# Designing a minibinder against interleukin-1

The target was interleukin-1 from Blattodea.

Target sequence: MFPSVKNPERITARLKNLEQQVYVCVTTDDVGKNKLGTKTRNLDLLSDPELEFTLYFFTSAEANNTKMVLPVHESTKCCLSMSPEKNLELTTLREGDSSSNEVDTLEDPNKITQADSRFFYVKSSGTNIALEAMNGTDANYYLAVSEKNQVVIEESTDSNYPENILFSLDTFQ

Starting binder: RPLTLAEEIDNEMMVYILKFGALGNKYERVAEEGPPGAPEILASIREQLAALFRAFVPAFREFLRRRQ

Computed backbone of the complex, before any changes:
């Protein structure tokens, strides 16, 4: 039985792509639509809410002890999700529910499955991470930044995670 | 194959390792960029690293206890 996940461990940080040296961000356009993008840091600012994600950590129920993460953009409460077409999308924690505490109350192992496309396996390389998308049917698809500085999903079978799928964490708080 | 001790530590202590890394990355960035108030920011990061280490010790002792 998978243990309770009330009050999961978490890190609030910025995700800096190692290859492109840009941060993953979420911006809100003039009509209120949230958009995923990348951004360089303004050197005069120590705080930029567009860059801040909270990574909520969970342990796999499959007994492999692989860590999983739910990345939540703090100011918008958007999550990252891989579509069946291998496109990266923004979703919400729960449609029609405005509670920001939904992650803290995840108690049921059935809520943390390989089919939940908002979750990623965390693969470490030193203090850097690669995030492999979970969807129950596909493997080797990772969060990445393209040469055009777009946040994308990329397939990689390289055991030495290429830098376009590696992110350093840079904590603000 | 059985996991090495190092691999077991990575699996069990990953969040601590990543927190240390994130604070270290911030320290390095602030030291290089020299923003206004940098000495105070660096001092605060050193305090956060010390606090994180103090939290890490009992977590690591618990991990070792569970392995028995």
């Amino acid at each position: 039985m998978f243990p309770s996940v009330k009050n999961p461990e978490r890190i609030t940080a910025r995700l800096k792509n190692l290859e492109q040296q840009v941060y993953v961000c979420v911006t809100t356009d003039d009509v209120g639509k949230n958009k995923l993008g990348t951004k360089t840091r303004n050197l005069d600012l120590l705080s930029d809410p567009e860059l801040e994600f909270t990574l909520y950590f969970f342990t796999s129920a499959e007994a492999n002890n692989t860590k999983m993460v739910l990345p939540v953009h703090e100011s918008t409460k958007c999550c990252l999700s891989m579509s069946p077409e291998k496109n990266l999308e923004l979703t919400t924690l729960r449609e029609g529910d405005s509670s920001s505490n939904e992650v803290d109350t995840l108690e049921d192992p059935n809520k943390i499955t390989q089919a939940d496309s908002r979750f990623f396996y965390v693969k470490s390389s030193g203090t850097n991470i690669a995030l492999e998308a979970m969807n129950g049917t596909d493997a080797n698809y990772y969060l990445a930044v393209s040469e055009k500085n777009q946040v994308v999903i990329e397939e990689s079978t390289d055991s030495n995670y290429p830098e376009n799928i590696l992110f350093s964490l840079d904590t603000f708080q | 194959r059985p996991l090495t001790l190092a691999e077991e530590i990575d699996n069990e202590m990953m969040v601590y390792i990543l927190k240390f890394g994130a604070l270290g990355n911030k320290y390095e960035r602030v030291a290089e960029e020299g923003p206004p108030g940098a000495p105070e920011i660096l001092a605060s990061i050193r305090e956060q690293l010390a606090a994180l280490f103090r939290a890490f010790v009992p977590a690591f002792r618990e991990f070792l206890r569970r392995r028995q």

All structures and binding effects described here were computed rather than measured.

## 1. K26F + Q48R

The predicted interface for K26F + Q48R was better than that of the starting binder. F26 packed against target T171, F172 and Q173, extending the lysine's packing on T171. R48 turned a glancing contact with target Q173 into a hydrogen bond to its backbone. Either could have improved the hold on the target's C-terminal tail, and this design became the reference.

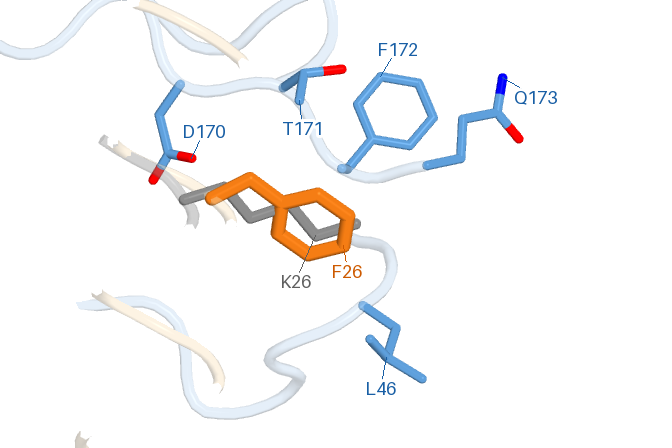
K26F beside target D170, T171, F172 and Q173, with the old side chain gray, the new one orange and target residues blue. Each close-up shows one of several predicted models, with close polar atoms joined by dashes; the text counts only contacts that most of the models share.

## 2. M14D + R29E

With M14D + R29E, the modelled interaction weakened. D14 formed a salt bridge with target K67 but gave up methionine's packing on K67 and V122. E29 paired with target K16 but put a negative charge beside target D170, formerly the arginine's partner. The pose shifted, and the reference stayed.

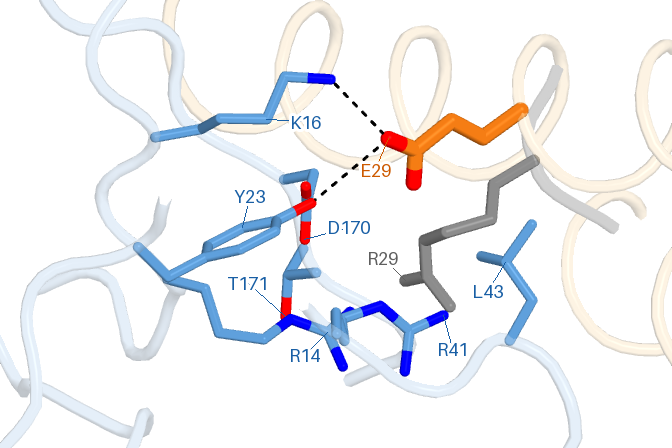
R29E among target K16, Y23, L43 and D170.

## 3. D10N + K19Q

Relative to the reference, D10N + K19Q was predicted to strongly disfavor binding. D10 had only grazed target S124, while K19 had rested on target I11. No reliable pose emerged to explain the loss, and the pair was dropped.

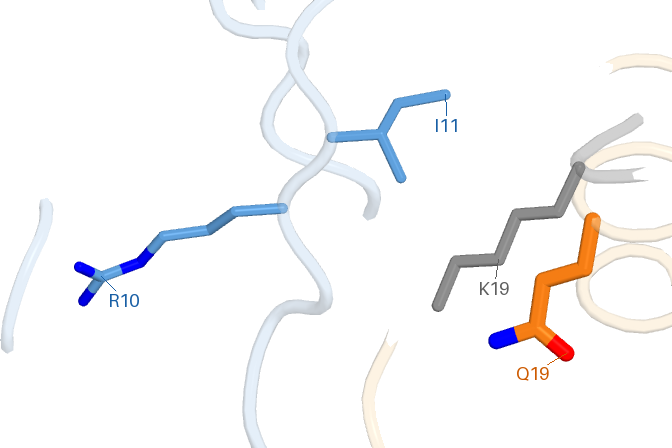
K19Q near target R10 and I11.

## 4. N25W + R29K

The computed interface for N25W + R29K was far worse than the reference's. N25 had hydrogen-bonded to the backbone of target L169, and R29 had formed a salt bridge with target D170. A bulky tryptophan may not fit the asparagine's place, but the binder's position was too uncertain to tell.

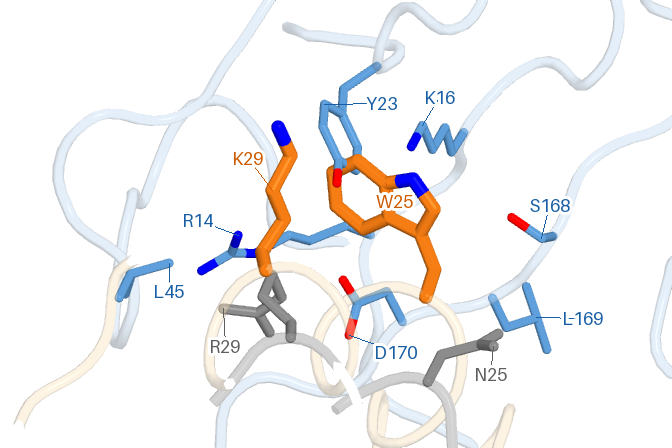
N25W + R29K laid onto the earlier pose, near target Y23, L169 and D170.

## 5. L18A + F26E

Once L18A + F26E was made, the predicted interaction was undermined. Alanine hardly reached the hydrophobic patch of target I11, F57 and L169 that leucine had covered. E26 made salt bridges with target R14 and R41 but sat near the like charge of target D170. The pose shifted, and neither substitution was kept.

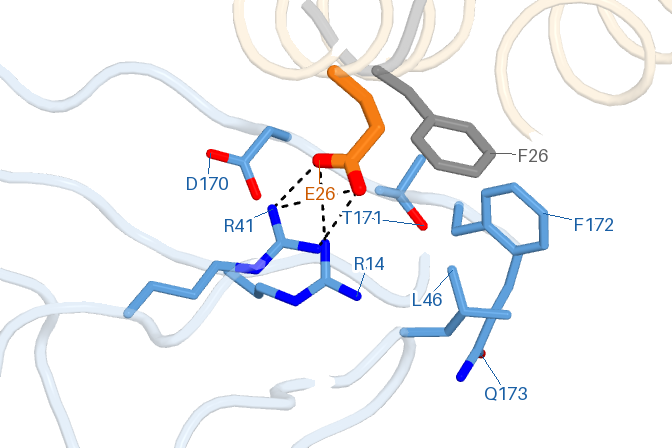
F26E among target R14, R41, D170 and T171.

## 6. A22R + I41V

In the model, A22R + I41V strongly disfavored complex formation. A22 had nestled against target L169 and T171, while I41 had only brushed target L46. Arginine may be too large for that spot, though there was no dependable pose to confirm it.

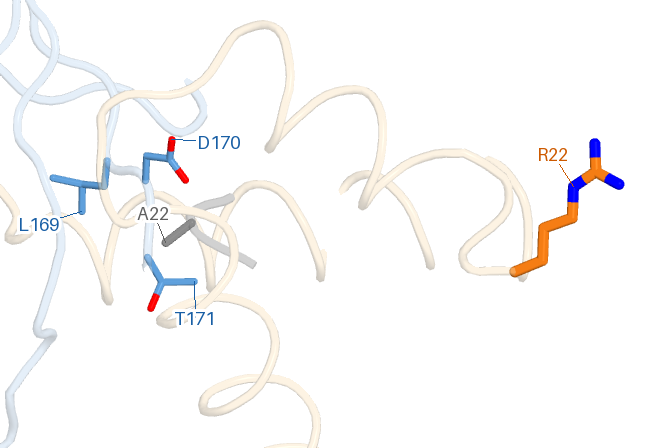
A22R laid onto the earlier pose, beside target L169, D170 and T171.

## 7. K19R + F56Y

The predicted interface for K19R + F56Y improved on the reference. R19 kept the lysine's packing on target I11 and added a hydrogen bond to the backbone of target R10. Binder position 56 made no lasting target contact before or after, so the new bond is a plausible but unproven cause. Both substitutions were carried forward.

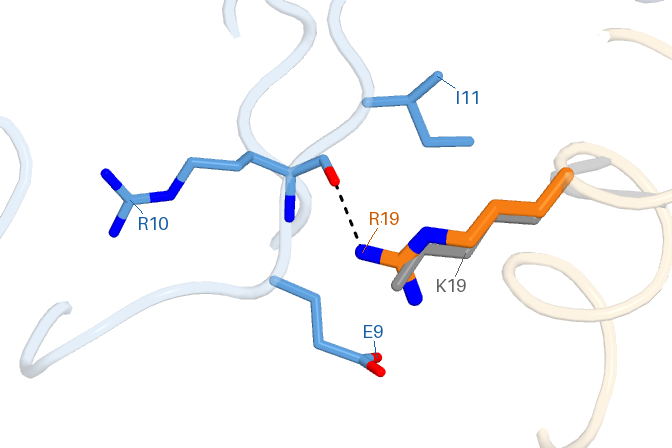
K19R beside target E9, R10 and I11.

## 8. D10K + I17T + F26T

With D10K + I17T + F26T, the modelled interaction strengthened. The longer K10 packed on target S124 and hydrogen-bonded to its backbone, while T17, like the isoleucine, only skimmed target G126 and T127. T26 exchanged broad aromatic packing for hydrogen bonds to the side chain and backbone of target T171. Binder R29 also gained bonds to the tail's backbone, suggesting that this stretch suits polar partners. This became the reference.

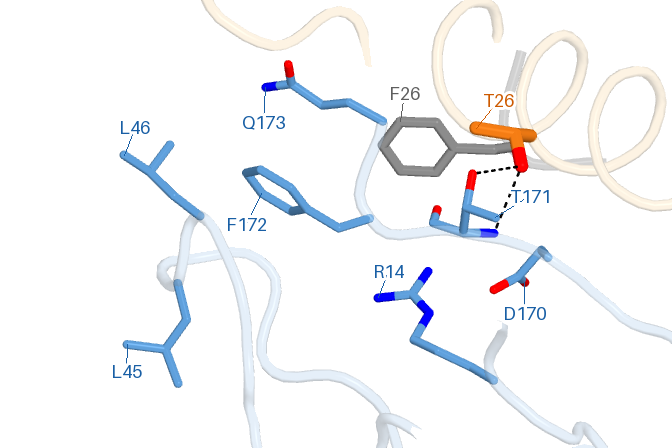
F26T near target L45, T171, F172 and Q173.

## 9. N25A + E33R

Against the new reference, N25A + E33R was expected to bind far less well. Alanine lost the asparagine's hydrogen bond to the backbone of target L169, and the charge reversal at binder position 33 swapped a salt bridge with target R41 for one with D44. Binder T26 and R29 also lost some of their bonds to the tail.

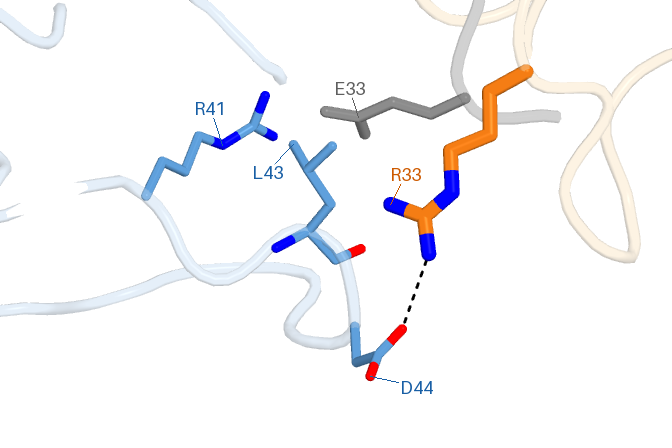
E33R beside target R41, L43 and D44.

## 10. V15I + R29I + E33M

The computed interface for V15I + R29I + E33M was about equal to that of the reference, which stayed. I15 covered the same target residues as valine: E9, I11 and F57. I29 packed on target D170 and F172, and M33 on target L46. This packing, with relief from like charges near R29, may have offset the lost hydrogen bonds and salt bridge.

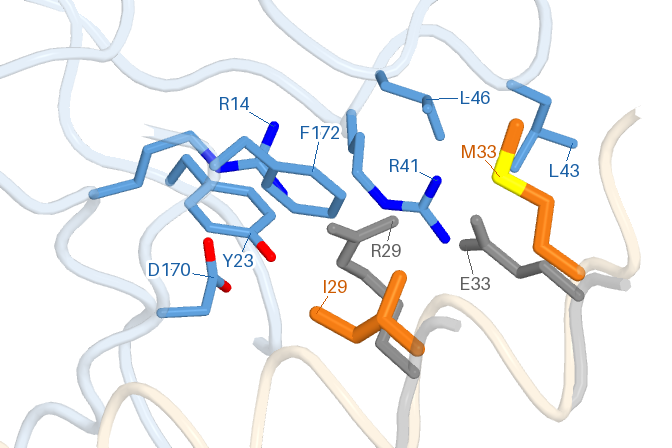
R29I + E33M among target R41, L46, D170 and F172.

## 11. K10N + L18Y

Once K10N + L18Y was made, predicted binding fell sharply. The shorter N10 lost the lysine's hold on target S124. Y18 hydrogen-bonded to that serine and added packing on target V122 and L169, but these extra contacts did not rescue the design.

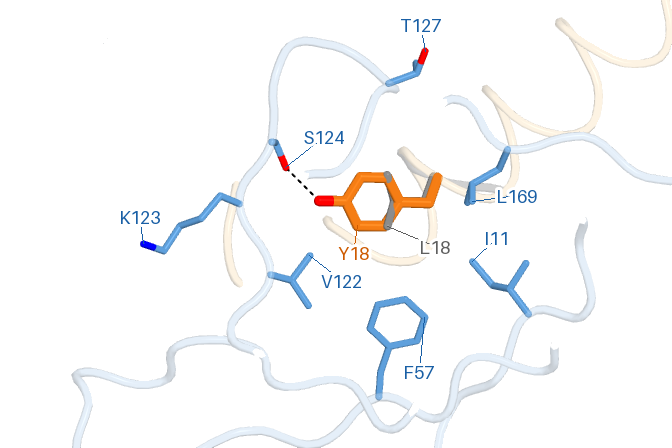
L18Y among target F57, V122, S124 and L169.

## 12. L18I + G21F

Relative to the reference, L18I + G21F seemed to disfavor the modelled complex. I18 kept leucine's contacts with target F57 and I129 but lost T127, which F21 picked up. Binder V15 came off target I11, and binder K10 stopped packing on target S124, hinting that the new shapes disturbed the helix's fit.

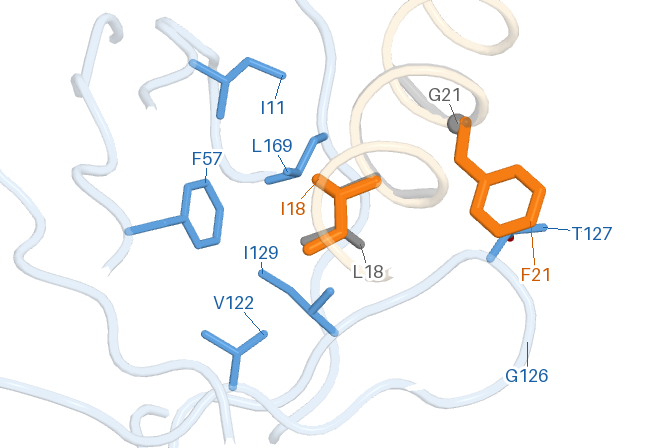
L18I + G21F near target F57, T127 and I129.

## 13. K10L + M14F

The predicted interface for K10L + M14F was much poorer than the reference's. F14 retained methionine's packing on target K67 and V122 and added F57. L10, whose side chain cannot hydrogen-bond, let go of target S124. That is the more visible loss, although the rigid ring may also have contributed.

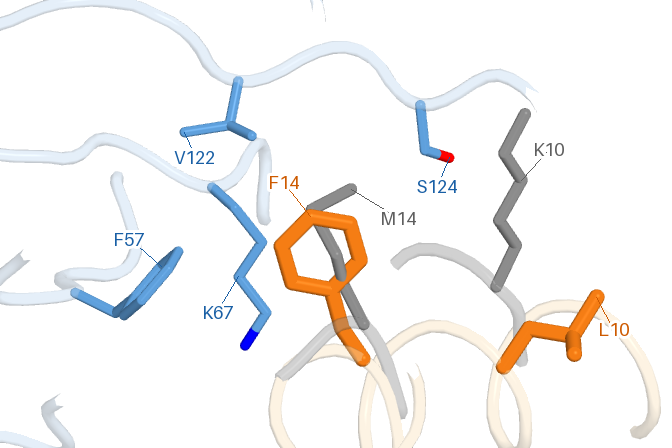
K10L + M14F beside target F57, K67, V122 and S124.

## 14. V15K + L18Y + R48S

With V15K + L18Y + R48S, the computed interaction was severely weakened, leaving no trustworthy pose. V15 and L18 had both packed on target F57, where charged or polar groups may be costly to bury. Serine was probably too short to keep R48's bond to the backbone of target Q173.

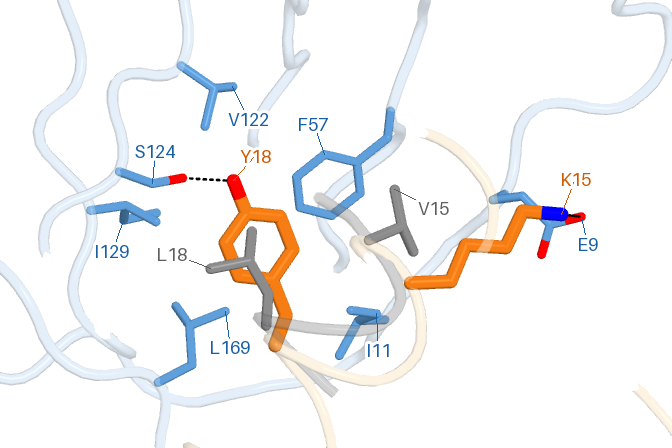
V15K + L18Y near target E9, I11, F57 and I129.

## 15. M14Q + R29Q

M14Q + R29Q was predicted to make complex formation less favorable. Q14 kept methionine's packing partners and hydrogen-bonded to target S124, while binder K10 lost its grip there. Q29 bonded to target R14, Y23 and D170 in place of the tail's backbone. The new bonds apparently did not repay what was lost.

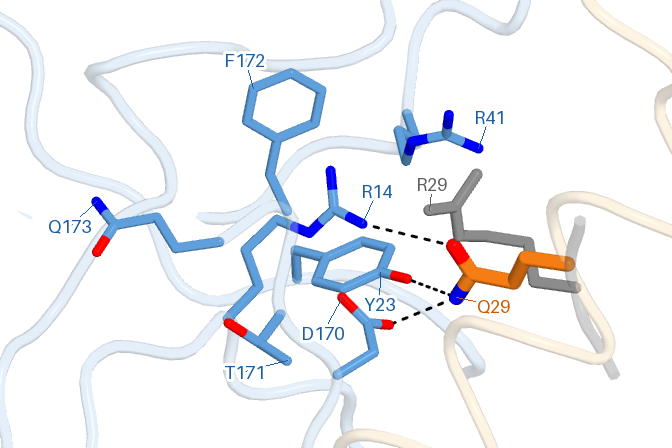
R29Q among target R14, Y23, D170 and T171.

## 16. G21R + E33R + I41V

The modelled interface for G21R + E33R + I41V was far worse than the reference's. R21 packed on target T127 and binder L18 lost that contact, echoing design 12. R33 forfeited glutamate's salt bridge with target R41, and V41 moved from target Q173 to L45. Crowding and charge reversal may both have mattered.

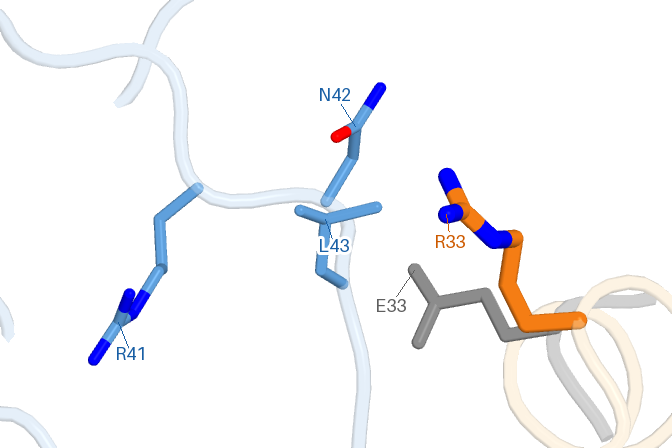
E33R beside target R41, N42 and L43.

## 17. T26R + E47R

Once T26R + E47R was made, the predicted interaction weakened. R26 bonded to the backbone of target F172 but lacked threonine's hydrogen bonds to target T171, and binder R29 lost its own bonds to the tail. Binder position 47 had no stable target contact either way, making the rearrangement at the tail the likelier cause.

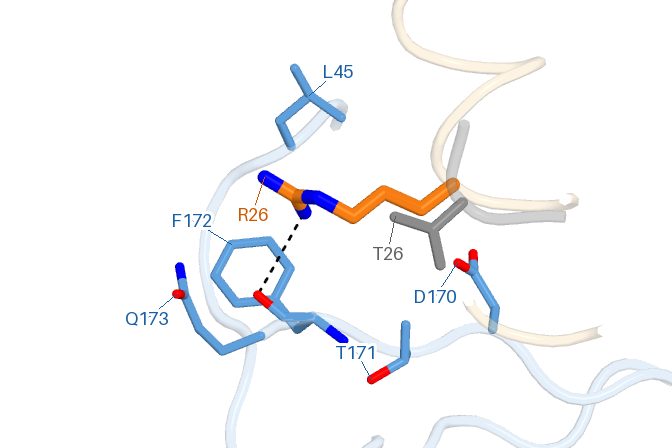
T26R near target D170, T171, F172 and Q173.

## 18. M14I + R29E

Relative to the reference, M14I + R29E strongly disfavored the computed complex, and the binder could not be placed with confidence. Branched isoleucine may not reproduce methionine's fit on target K67 and V122. Glutamate cannot donate arginine's hydrogen bonds to the tail and may repel target D170.

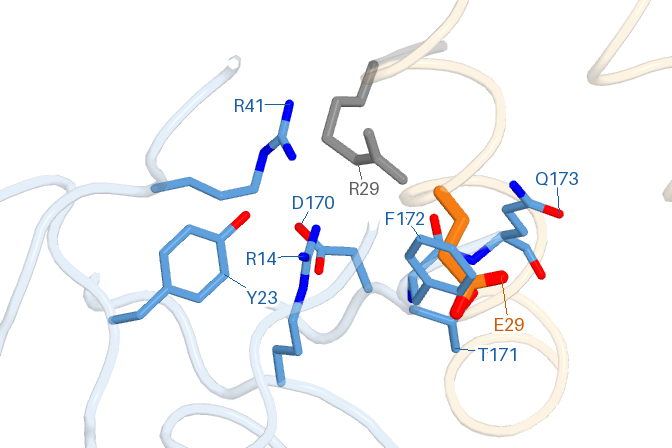
R29E laid onto the earlier pose, near target R14, R41, D170 and F172.

## What this target wants from a binder

Design 8 was the best overall and was predicted to bind far better than the start. It carried D10K + I17T + K19R + K26T + Q48R + F56Y.

Final binder: RPLTLAEEIKNEMMVYTLRFGALGNTYERVAEEGPPGAPEILASIRERLAALFRAYVPAFREFLRRRQ

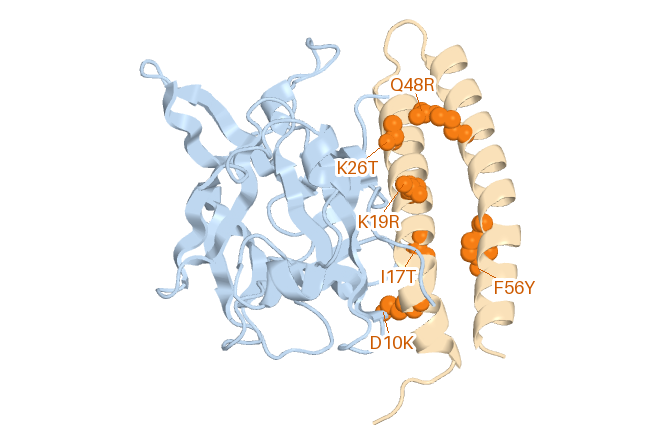
The final complex, with the target pale blue, the binder pale orange and side chains that differ from the start as orange spheres.

The predictions favor a first helix with a hydrophobic center: M14 on target K67 and V122, V15 and L18 around target F57, and a small A22 against target L169. Around it, they favor side chains that hydrogen-bond to the target's backbone: binder K10 to S124, R19 to R10, N25 to L169, T26 to T171 and, from the second helix, R48 to Q173. Binder positions 29 and 33 accepted either arginine and glutamate or, alongside V15I, hydrophobic isoleucine and methionine.

Substitutions always came in groups, so rules for single positions remain inferences. Still, the predictions went against designs that replaced binder L18 or M14, removed K10 or N25, added bulk at 21 or 22, or placed glutamate at 26 or 29 or arginine at 33. Several of those designs gained salt bridges, which suggests that a new charge pair is a poor trade for the central packing and the bonds to the target's backbone.